Designing a minibinder for actin-related protein 2/3 complex subunit 5

The target is actin-related protein 2/3 complex subunit 5, from fabids.

Target sequence: MAGAEGFVEADNAEAIITRIEHKSRKIETLLKQYKPVEALKTALEGTYAIIGDERCKSAHWLVVHRAIMAIKDVDGMLSSLDPEYYDILMKGRALMQR

Starting binder sequence: SSLAKEVMFLLAFALFVVSFTLALAKEVGPGSPVDEDEAKDLDRDLEKLQKKVEKNPNDPKVLKKVKKEARKKAKKAMEMHKKVLQ

Backbone model:
């Protein structure tokens, strides 16, 4: 283990990376269940707080990108209509437009 | 109406994809394959479609036409997004 200064920085980064990895595994499980819209919802929820860190922001964007790439056609999305998803999508859009 | 909600959901998805694609393209930088002017035009078109649904929420003829266009533009948004990291 490095000195105290390296220890603090490494722990913070590891904790953030661990959260992103847990989210990625949950998303992959949802994709195996053929639930790409729920995977996108999961990708967008619970990581808004990470946007302030440049390293975490990029990792978060890659998780969101993977969830979008799993959506094979837009017609499948229409079968998953849920008012909650509308709000999540519009909040996500507003966040991206900062 | 149920159709209006369906179309608004489809438009929200397309708008999110365009906005996210633009944000991710900024992270990639000047070499991004994403045409920012094309993405901004698509965003504007999608917002106009949302307003048309809001003004005609119970007119199935208008809503069916908007849905057809929204599906086309959502596919274009997805195609644009697929290029952003390639």

Nothing here is measured in a lab: structures and outcomes alike are computer predictions.

The first step is the binder substitution L15Q, and the variant's predicted binding looks neither better nor worse than the start's. Like leucine, glutamine lies against the target's R93, suggesting that this first-helix position tolerates a polar side chain. The binder's S19 loses its hydrogen bond to that arginine at no evident cost. The start remains the parent sequence, the best design so far on which each step builds.

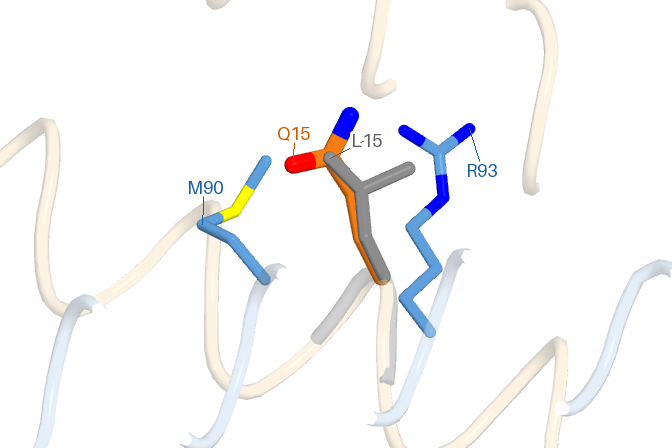
L15Q beside target M90 and R93, with the old side chain gray, the new one orange and target residues blue. These views use one predicted model apiece and draw its polar contacts as dashes; the description keeps to bonds found in a majority of the models.

For F16Y, predicted binding moves in neither direction. The binder's F16 sits in a hydrophobic pocket formed by target L44, V64, I68, L89, G92 and M96. Tyrosine keeps the aromatic ring and most of that packing, though it lets go of V64 and I68. The added hydroxyl brings no apparent benefit, and phenylalanine stays.

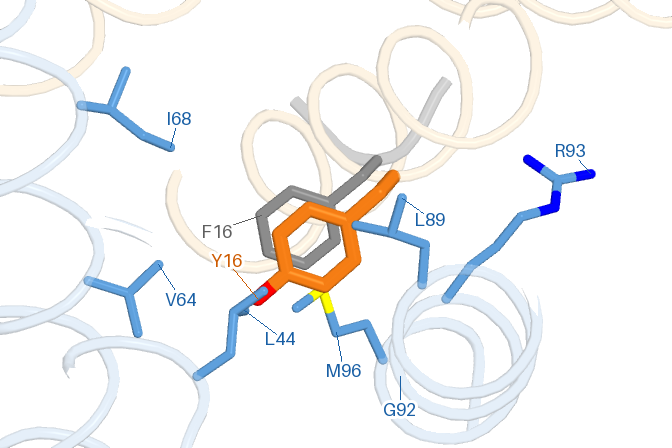
F16Y among target L44, V64, I68, L89, G92 and M96.

When F13I+E47K is introduced, predicted binding declines sharply. The binder's F13 reaches target L40, I71, M77 and L89, whereas the shorter isoleucine reaches only M77. On the second helix, lysine replaces a salt bridge to target R93 with a nearby positive charge. Either lost packing or repulsion could explain the decline, and neither substitution is kept.

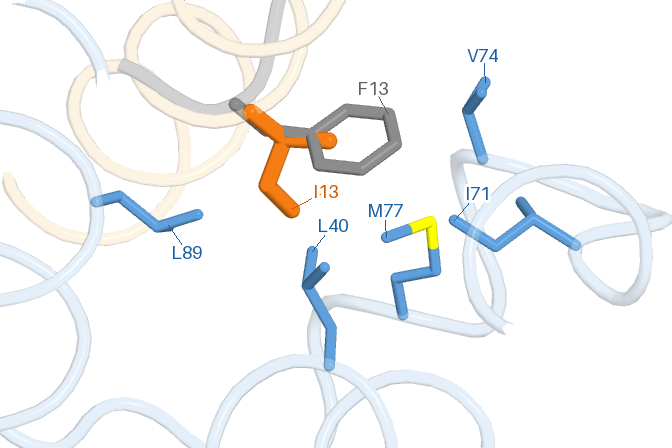
F13I with target L40, I71, V74, M77 and L89.

L15V+E47R is a probable impairment to predicted binding. Valine still touches target R93, but position 47 again turns from attracting that arginine to sharing its charge, and the binder's D43 loses its salt bridge there too. Charge is the likely theme linking this step to the last, although neither tests position 47 alone.

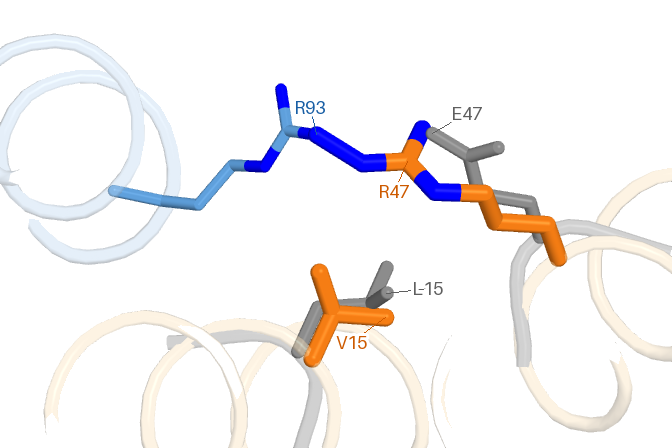
L15V+E47R around target R93.

The S19W+R71D variant looks like a far worse binder than the parent sequence in the predictions. Tryptophan spreads over target R93, M96 and Q97, but gives up serine's hydrogen bond to R93. On the third helix, the binder's R71 forms a salt bridge with target D75, and aspartate puts two negative charges together instead. Both substitutions may contribute.

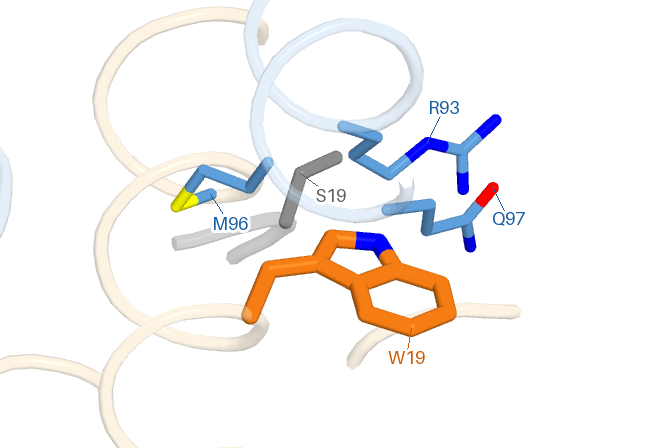
S19W beside target R93, M96 and Q97.

With A12I+H81M, the direction of predicted binding is downward. Isoleucine meets the same target residues as alanine: Y86, L89 and M90. Methionine at position 81, on the third helix, adds contact with target M69 but loses histidine's hydrogen bond to target H65. That polar loss or the branched bulk at position 12 may be responsible, and the pair is dropped.

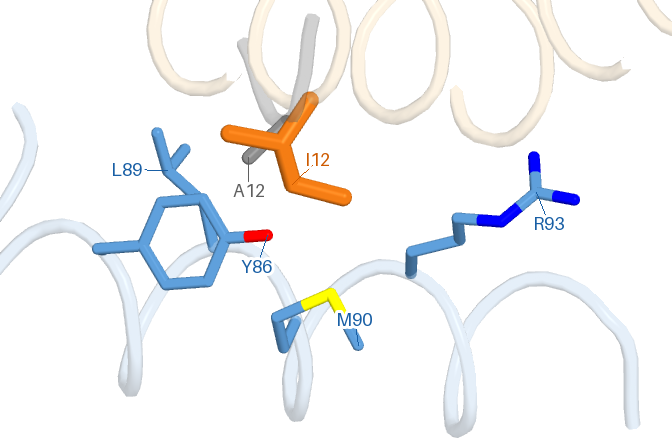
A12I with target Y86, L89, M90 and R93.

When A12M goes in alone, predicted binding holds steady. Methionine also rests on target Y86, L89 and M90, so its length finds no new partners. Position 12 seems to have room for a flexible, larger side chain without rewarding it, and the parent sequence retains alanine.

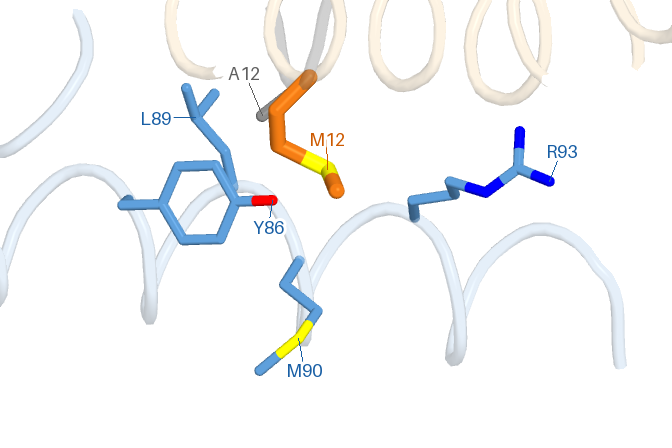
A12M with target Y86, L89, M90 and R93.

M8F+F20Y probably impairs binding, according to the prediction. The binder's M8 rests against target Y86, which phenylalanine only grazes. At position 20, tyrosine keeps target W61, V64 and M96 but trades H65 and I68 for G92. A hydroxyl may be awkward in this largely nonpolar patch, though its effect cannot be separated from that of M8F.

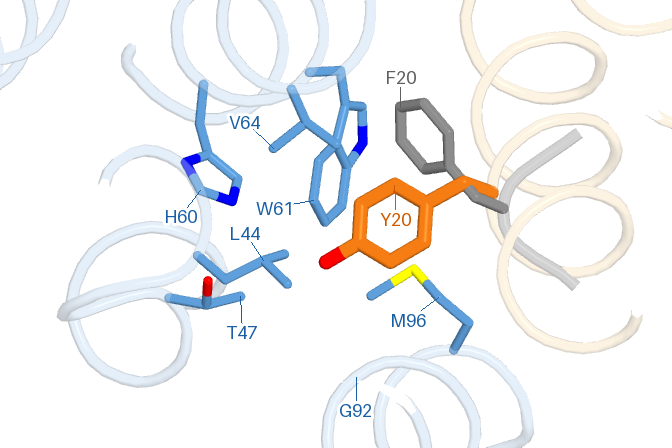
F20Y among target residues including W61, V64, G92 and M96.

The modelled F16M+L85Q variant looks like a much weaker binder. Methionine remains in the pocket, but exchanges target L44 and V64 for W61 and R93. Near the binder's C terminus, glutamine nearly loses the contact that L85 makes with target H65. The flat ring at position 16 may matter, which would fit the tolerance for tyrosine, but so may the leucine.

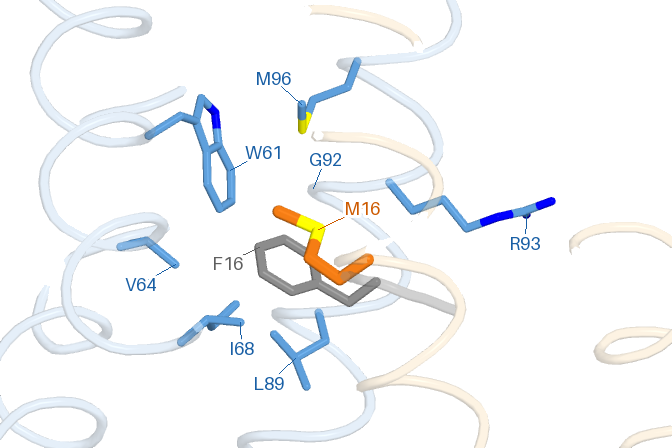
F16M among target W61, V64, I68, L89, R93 and M96.

For S19R, predicted binding heads downward. Arginine gains a hydrogen bond to target Q97, but loses serine's bond to target R93 and places a positive charge beside it. Repulsion and added bulk are both plausible costs. The parent sequence is still the starting design.

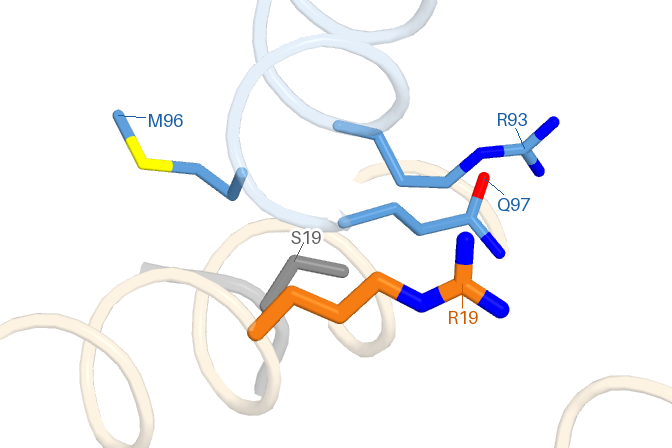
S19R beside target R93, M96 and Q97.

When A23Y+H81A is introduced, predicted binding improves. The binder's A23, on the first helix, touches only target M96. Tyrosine also reaches K57 and W61 and forms a hydrogen bond with S58, using both its ring and its hydroxyl. Alanine at position 81 gives up histidine's packing but has a backbone hydrogen bond to target H65. The tyrosine contacts offer a plausible explanation, though neither substitution is tested alone. Both carry forward into the new parent sequence.

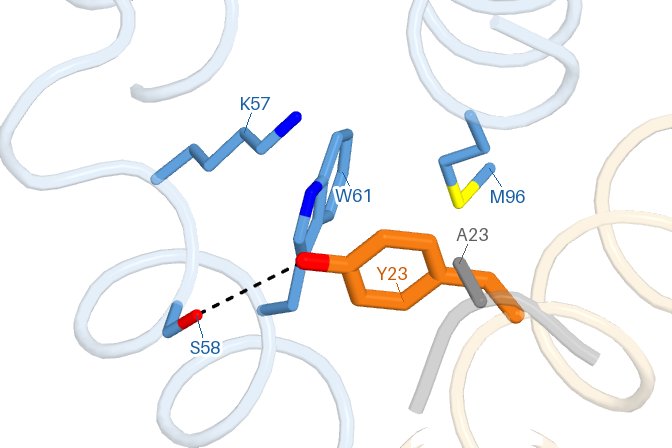
A23Y with target K57, S58, W61 and M96.

S19Y is a probable impairment to predicted binding, and a large one. Tyrosine lies across target R93, M96 and Q97, and its hydrogen bond goes to Q97 instead of R93. Tryptophan, arginine and tyrosine at this position all add contacts, yet all appear in poorer designs. Since L15Q loses the serine's hydrogen bond without harm, small size may matter more than the bond itself.

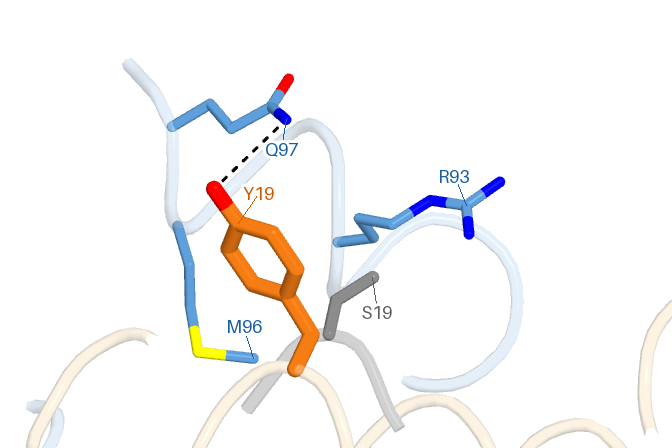
S19Y beside target R93, M96 and Q97.

The D35S variant looks no better or worse than the parent sequence in predicted binding, and is not kept. Position 35 lies in a binder loop where neither aspartate nor serine makes lasting contact with the target, which probably explains why removing the charge matters so little.

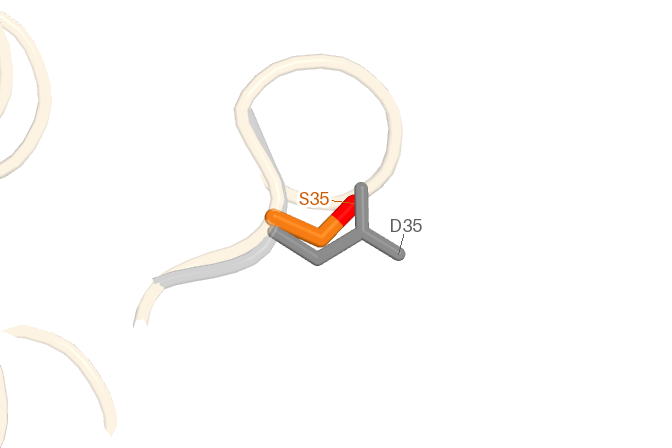
D35S, with no target residue close enough to draw.

With A81W+L85H, predicted binding turns steeply downward. Tryptophan leans on target H65 without the backbone hydrogen bond, while histidine at position 85 hardly reaches that residue. The binder's Y23 also loses its contact with target K57 and its bond to S58, so extra bulk may be disturbing this end of the interface. As with L85Q, the loss of leucine comes alongside another change, leaving its share unknown.

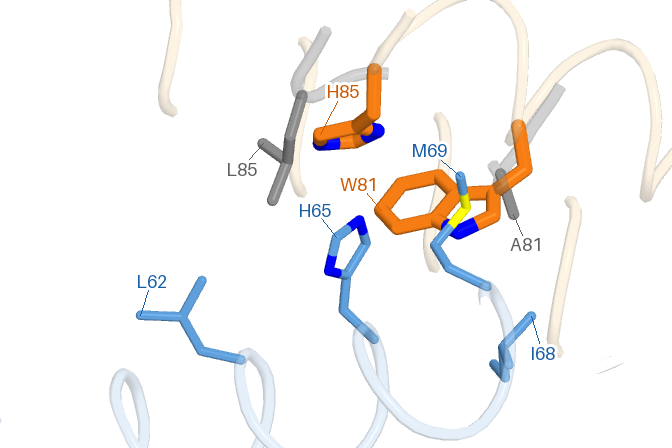
A81W+L85H near target L62, H65, I68 and M69.

When A25R is introduced, predicted binding stays level. Although position 25 belongs to the binder's first helix, neither alanine nor arginine there engages the target consistently. The added charge appears to have no partner across the interface, and alanine stays.

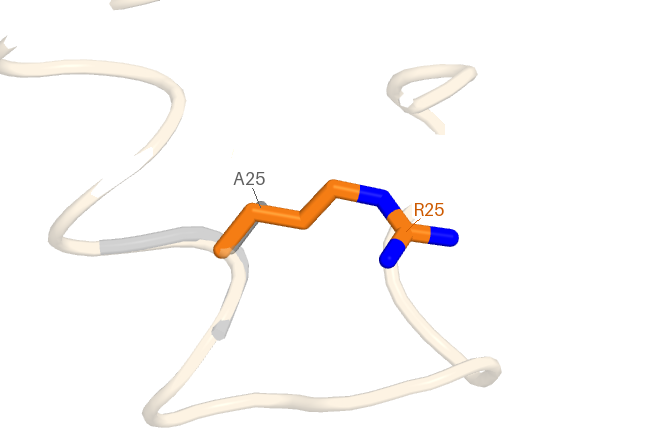
A25R, with no target residue near enough to show.

F20L is a probable improvement in predicted binding. Leucine keeps phenylalanine's contacts with target W61, H65 and M96 and gives up V64 and I68. Elsewhere, binder M8, F9 and F13 pick up target Y86, L78 and I68 respectively, while some other contacts disappear. A smaller hydrophobic side chain may let the helix settle more comfortably, but the contacts alone do not establish why. The substitution is kept.

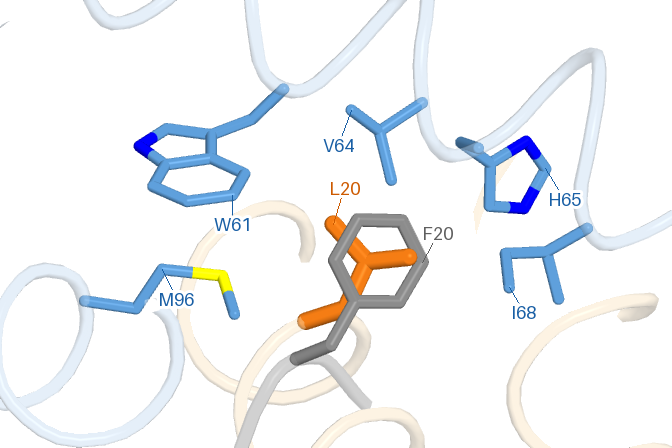
F20L among target W61, V64, H65, I68 and M96.

The best design overall carries F20L+A23Y+H81A. It is predicted to bind far better than the start, and its interface is modelled with confidence.

Final binder sequence: SSLAKEVMFLLAFALFVVSLTLYLAKEVGPGSPVDEDEAKDLDRDLEKLQKKVEKNPNDPKVLKKVKKEARKKAKKAMEMAKKVLQ

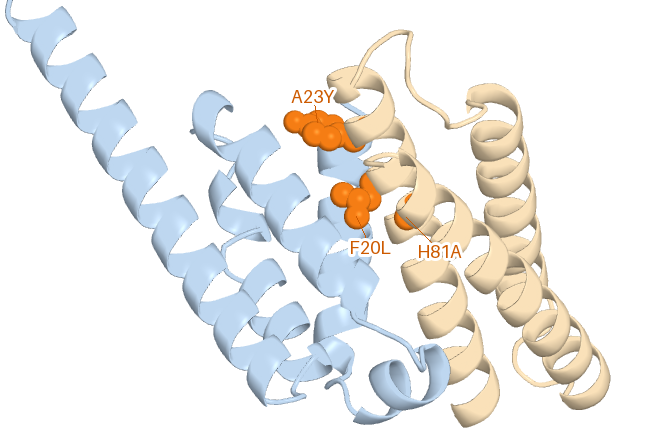
The whole final complex, with the target pale blue, the binder pale orange and the side chains that differ from the start as orange spheres.

Against this target, the predictions favor a helix with a hydrophobic face. Binder F9 and F13 cover the target patch around M77, L78 and L89, while an aromatic ring at position 16 fills the pocket by target L44, G92 and M96. Leucine does better than phenylalanine at position 20. Tyrosine at 23, reaching target S58 and W61, is favored together with alanine at 81.

Around that core, the predictions favor complementary charges: binder D43 and E47 facing target R93, and binder R71 facing target D75. The best design also keeps a small serine at 19 and a leucine at 85 against target L62 and H65. The clearest thing to avoid is a large side chain at position 19. Charge reversals at 47 or 71, tyrosine at 20, tryptophan at 81, nonaromatic residues at 13 or 16 and polar residues at 85 also look unfavorable, though that evidence comes only from paired substitutions.